Researcher: What surface does the binder cover on this target, a LytTR family DNA-binding domain-containing protein from Clostridioides difficile?

Modeller: An exposed strand near the N-terminus, with hydrophobic and charged side chains on neighbouring strands, helices and loops. All structures and binding effects here are computed predictions and may be mistaken.

Researcher: The target sequence is MNVKNYVDRIKIDSITYIETDRPNILIYTHDDMYITKMSISKIEKILNEYGFFRCHNSYIVNLKLVESMSGSTVIVDGKSIPIS

The starting binder, our first baseline, is GNIKDAKGYLILIPELDEDGNNYFAMAVKEEDFDEVFEEVAKEVEEEGEEDEDKFLYKFFIKLMKKLSKKYGYDFDEDDVDKKAAIKVAKQLLA

The predicted pose of the binder on its target:
Amino acid sequence: MNVKNYVDRIKIDSITYIETDRPNILIYTHDDMYITKMSISKIEKILNEYGFFRCHNSYIVNLKLVESMSGSTVIVDGKSIPIS
Amino acid sequence: GNIKDAKGYLILIPELDEDGNNYFAMAVKEEDFDEVFEEVAKEVEEEGEEDEDKFLYKFFIKLMKKLSKKYGYDFDEDDVDKKAAIKVAKQLLA
Repeated sequence: MNVKNYVDRIKIDSITYIETDRPNILIYTHDDMYITKMSISKIEKILNEYGFFRCHNSYIVNLKLVESMSGSTVIVDGKSIPIS
Repeated sequence: GNIKDAKGYLILIPELDEDGNNYFAMAVKEEDFDEVFEEVAKEVEEEGEEDEDKFLYKFFIKLMKKLSKKYGYDFDEDDVDKKAAIKVAKQLLA
């Protein structure tokens, strides 16, 4: 799929979590998913000031939207995200 | 700090060059985006540009330069494909 027509202006507080799908990252909101070619380390740095936490090599979660933590997982938007 | 509680936009522009090899991303405060967006729109409109494509290109370049400079992001208009910039501006104005 050609993505050169895509520009997304995403409300940061709507982002629930981010995961890798190399060479892309997948940025989730409650209703949408955004795909962009970017390393997870780069998006971690961009969102550094906005309360996001790299809980796993493959995942970043929005701490403001975490519903619960249990054992080695975090629940955000009803999704179970691993913690390493 | 107050920055951690601020609302912001993540701006994703996946393909800024003709070959689709460049992308640009930045996080900006919502209030700064809105303010600069309106300022730039007014500036380009006051220049009297009647060509839609030229209007959109000027709008995109001015917007990105002001926001990136404010937040310390490295934006280089010389790397920007004109057709890609126009498409981006259309999406931002939609």

If we introduce D5→H/A25→L/A27→L, should we expect the binder to improve?

Modeller: No, expect a large decline, with no reliable placement on the target. Binder A25 and A27, on the second strand, lie by target M38 and Y50 respectively. Leucines may crowd those spots, though the loop swap D5→H could also contribute.

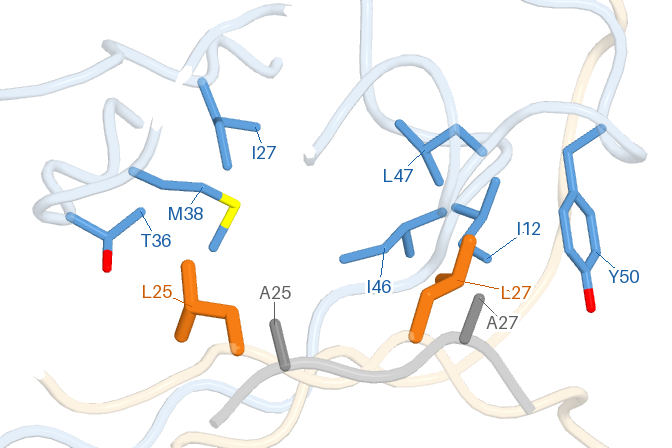
A27→L and A25→L overlaid on the baseline pose near target M38, I46 and Y50, with old side chains gray, new ones orange and target residues blue. Dashes in these pictures mark polar contacts in a single prediction; the text follows the consensus of the predictions, so the two can differ.

Researcher: Does M26→L/A27→L/Q91→V reduce the binder's hold?

Modeller: Yes, the predicted hold is greatly reduced, and the pose is again uncertain. Binder M26 and Q91 only graze the target. The recurring A27→L suggests limited room against target Y50, but it never appears alone.

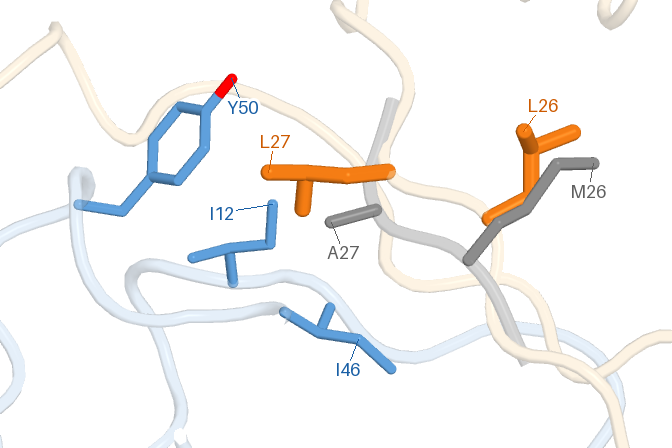
A27→L and M26→L near target I12, I46 and Y50.

Researcher: How does K7→M/L10→F/F37→V affect the favourability of binding?

Modeller: It drops sharply in the prediction. On the binder's first strand, F10 keeps leucine's backbone hydrogen bond to target I10 but trades target I43 for I27, I46 and L47. The other swapped positions hardly reach the target, and the contacts don't explain the decline.

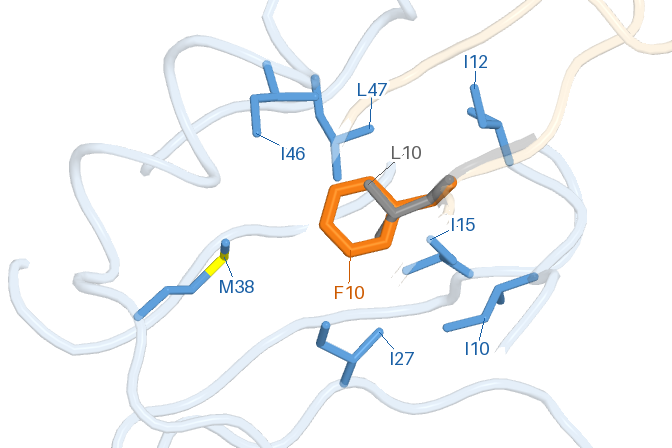
L10→F among target I10, I15, I27, I46 and L47.

Researcher: Is binding gained or reduced with L12→V/F37→N/Q91→L?

Modeller: Neither; predicted binding is about unchanged. Binder V12 stays against target T36 and meets V7, but loses I10 and the backbone bond to D8. Binder L91, in the third helix, now rests on target Y6 and D8, perhaps compensating. Position 37 makes no lasting contact.

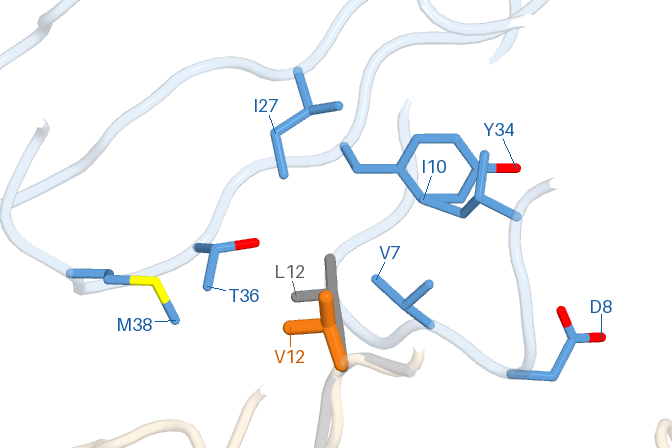
L12→V near target V7, D8, I10 and T36.

Researcher: How does L10→K/K29→L change binding?

Modeller: It severely erodes predicted binding, leaving no dependable pose. Binder L10 nestles among target I10, I15 and I43, where burying a charge would probably be costly. Binder K29 only brushes target Y50, though its swap may matter too.

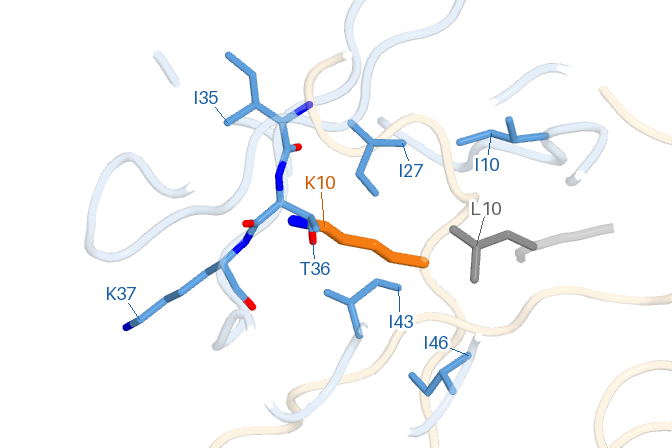
L10→K overlaid on the baseline pose near target I10, I43 and I46.

Researcher: Predict the consequence of G8→F/Y23→D/A25→L for target engagement.

Modeller: Probably much weaker engagement. Binder F8 adds packing on target I12 and Y50. Binder D23 hydrogen-bonds to target T36 and K37 but gives up tyrosine's contacts with M38 and K42. Binder L25 reaches target M38 and I43, while binder L10 loses I10 and I43, so the added bulk may displace existing packing.

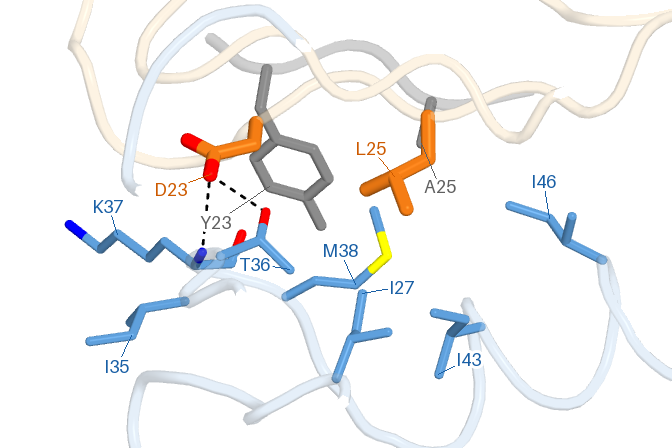
Y23→D and A25→L near target T36, K37, M38 and I43.

Researcher: Should we expect an improvement from I3→M/L12→F/K87→Q?

Modeller: No, expect no meaningful change. Binder F12 spreads across target V7, I10, I27, T36 and M38 but loses the backbone bond to D8; the other new residues stay clear. In this pose, position 12 seems to accept hydrophobic side chains of different sizes.

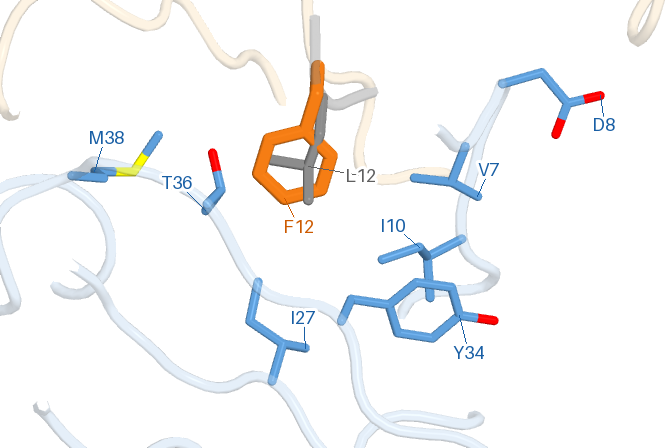
L12→F near target V7, I10, I27, T36 and M38.

Researcher: Does P14→E/E15→Q/E18→M loosen the hold?

Modeller: No, the predicted hold becomes firmer, and this is the new baseline. Binder P14 rests on target Y6, but proline has no backbone NH to donate. E14 forms a backbone hydrogen bond with that tyrosine and a salt bridge to target K4, plausibly extending the strand pairing. Binder Q15 and M18 make no lasting contact, although removing two negative charges could also matter.

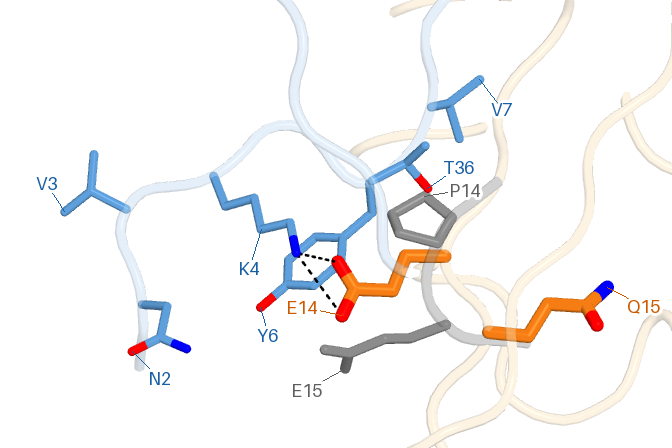
P14→E and E15→Q near target K4, Y6 and V7.

Researcher: What does Y23→L/A25→L do to the favourability of binding?

Modeller: It goes down in the prediction. Binder L23 moves from target K37 to M38, and L25 extends from M38 to I43 and I46. Meanwhile binder L10 loses target I10, I12 and I15. Again, leucine at 25 may compete with the first strand for space.

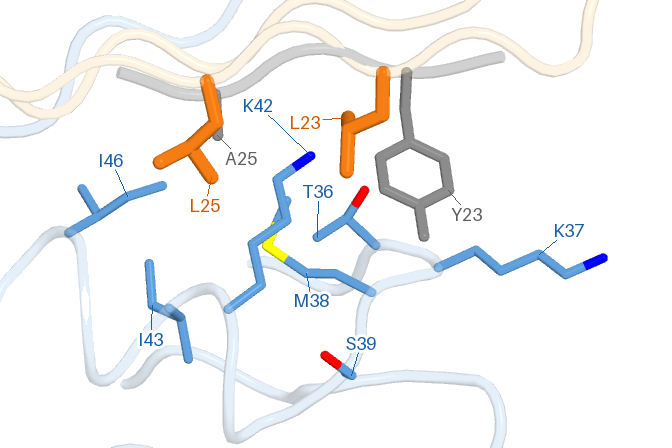
A25→L and Y23→L near target K37, M38, I43 and I46.

Researcher: Is binding gained or reduced with L10→E/E14→I?

Modeller: Predicted binding is gained, making this the baseline. The pose shifts: binder E10 leaves leucine's hydrophobic site for a salt bridge with target R9, and I14 lies on target V7, giving up K4 and Y6. The strand slides by one residue, so binder I11 now fills the hydrophobic site, while binder Y9 and Q15 pair with the backbones of target I12 and Y6. Binder K4 also gains a salt bridge to target E49. The new register probably suits the strand's pattern of charged and hydrophobic residues, but neither swap can take sole credit.

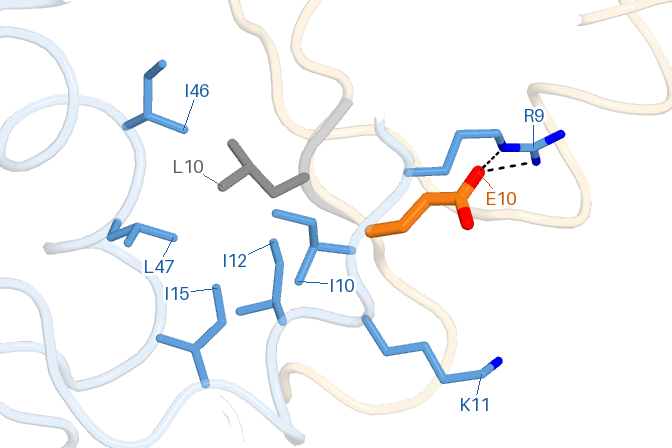
L10→E near target R9, I10 and K11.

Researcher: What happens to binding with I11→R/N21→K/F33→M?

Modeller: It erodes badly in the prediction, and no convincing pose remains. Binder I11 sits against target I10, I43 and I46, a poor environment for arginine's charge. The other swaps may add to the damage: binder N21 hydrogen-bonds to target K37, which could repel lysine, and binder F33 lies against target R9.

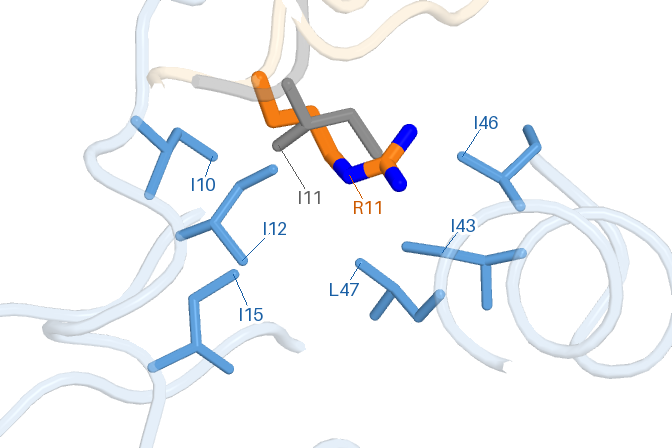
I11→R near target I10, I43 and I46.

Researcher: What follows for engagement from Y9→S/G20→N?

Modeller: Probably weaker engagement. Binder S9 keeps the backbone bond to target I12 but is too small to replace tyrosine's packing on I12 and Y50. Binder E10 also loses its salt bridge to target R9. Loop position 20 has little contact either way.

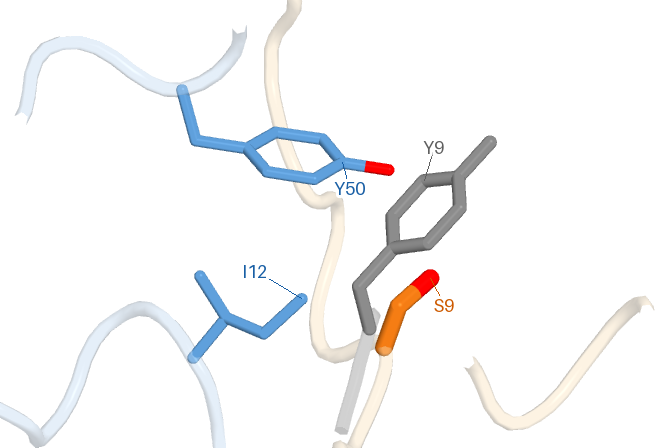
Y9→S beside target I12 and Y50.

Researcher: If we introduce Q15→F/E30→K, should the binder improve?

Modeller: No, expect about the same binding. Binder F15 keeps the backbone bond to target Y6 and trades a hydrogen bond to K4 for packing on V3 and K37. Binder K30, in the first helix, loses glutamate's salt bridge to target K11 and approaches the like-charged R9. Gains and losses may cancel.

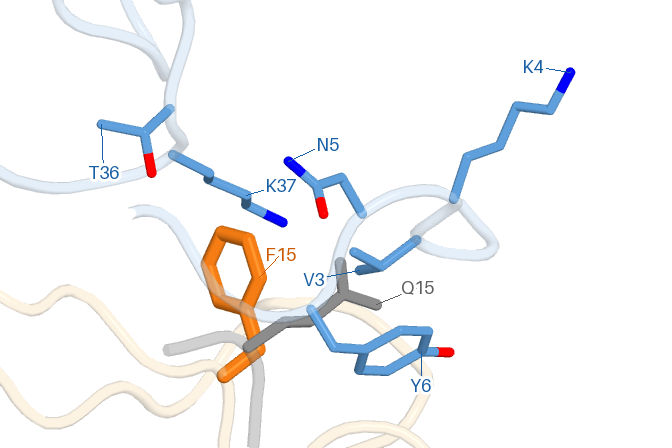
Q15→F near target V3, K4, Y6 and K37.

Researcher: Does L12→R/Q15→N/A27→E reduce the hold?

Modeller: Yes, the predicted hold is much reduced. Binder L12 now rests on target R9, so arginine puts two positive charges together. Binder E27 hydrogen-bonds to target Y50 but nears the negative E49, and the shorter N15 misses target K4. Binder I11 also loses its hydrophobic contacts, so there are several possible causes.

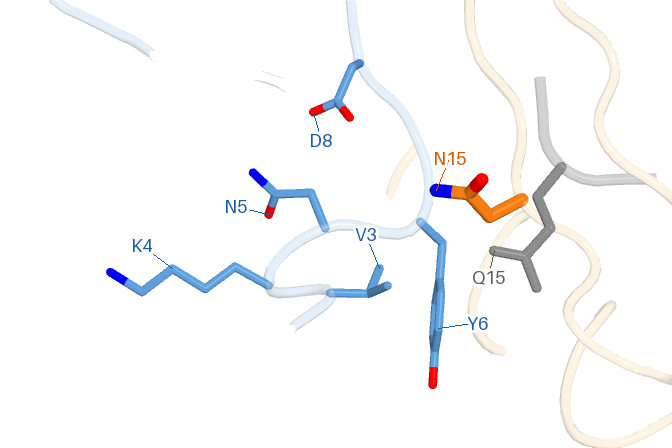
Q15→N near target K4 and Y6.

Researcher: How is the favourability of binding affected by Y9→K/L12→R/F33→M?

Modeller: It is predicted to go down. Binder K9 preserves tyrosine's contacts with target I12 and Y50, but R12 again faces target R9, and M33 loses contact with that arginine. The salt bridge from binder E10 disappears, and binder I11 leaves target I43 and I46. Repulsion may be unsettling the strand.

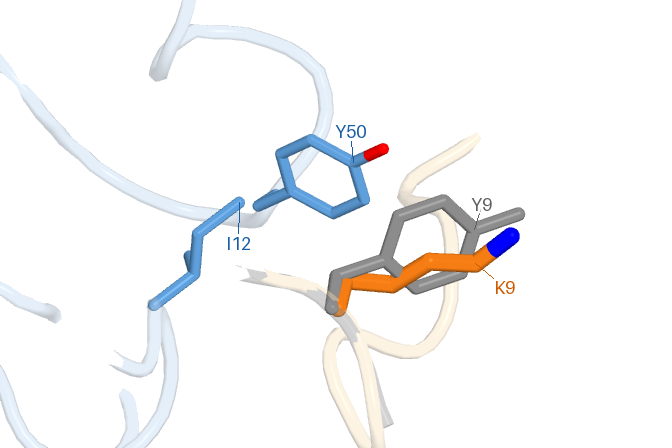
Y9→K beside target I12 and Y50.

Researcher: Is binding gained or reduced with K7→R/Q15→M?

Modeller: Greatly reduced, by prediction. Binder position 7 only skims target D13 with either residue. Binder M15 touches target V7 but loses the bonds to K4 and Y6, and binder Q91 loses its bond to the backbone of target K4. This end of the pairing may fray, though why methionine would cause that when phenylalanine doesn't is unclear.

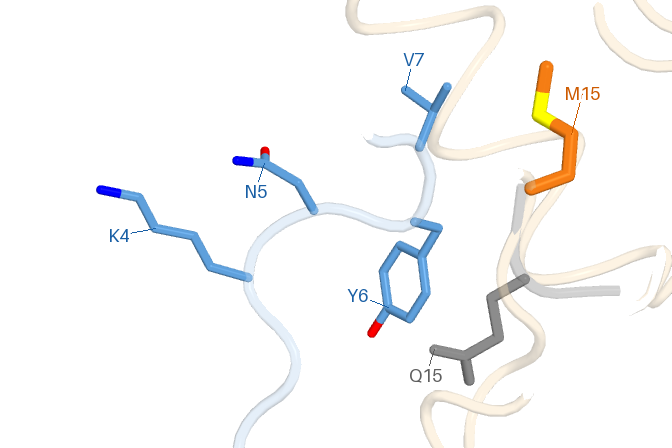
Q15→M near target K4, Y6 and V7.

Researcher: Which design is best overall?

Modeller: The one carrying P14→E/E15→Q/E18→M followed by L10→E/E14→I. It is predicted to bind far better than the start, with a confidently modelled interface.

Its sequence is GNIKDAKGYEILIIQLDMDGNNYFAMAVKEEDFDEVFEEVAKEVEEEGEEDEDKFLYKFFIKLMKKLSKKYGYDFDEDDVDKKAAIKVAKQLLA

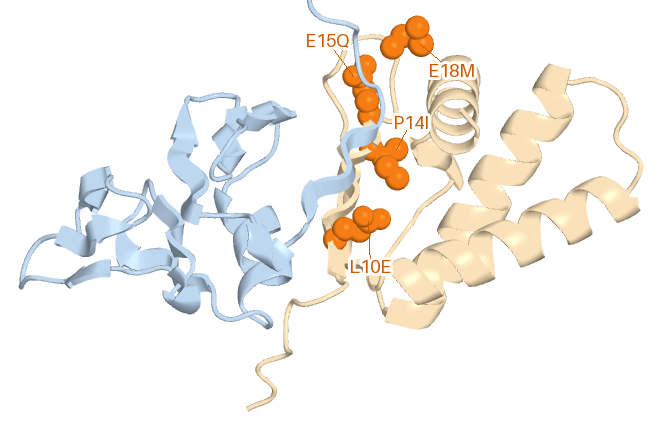
The final complex, with the target pale blue, the binder pale orange and side chains differing from the start as orange spheres.

Researcher: What does this target want from a binder?

Modeller: The predictions favor a proline-free strand whose positions 9, 11, 13 and 15 pair with the backbones of target I12, I10, D8 and Y6. They favor hydrophobic I11 against target I10, I43 and I46, a large side chain such as Y9 over target I12 and Y50, acidic E10 beside target R9, and hydrophobic I14 on target V7. Position 15 suits glutamine and seems to tolerate phenylalanine. Around that strand, binder K4 pairs with target E49, binder Y23 rests on target K37, and the third helix covers target Y6 and V7.

The predictions also favor keeping binder A25 and A27 small, and avoiding charge in the hydrophobic site or arginine facing target R9. These preferences are inferred from combined swaps, and extra contacts appear to help little when they disturb the paired strand.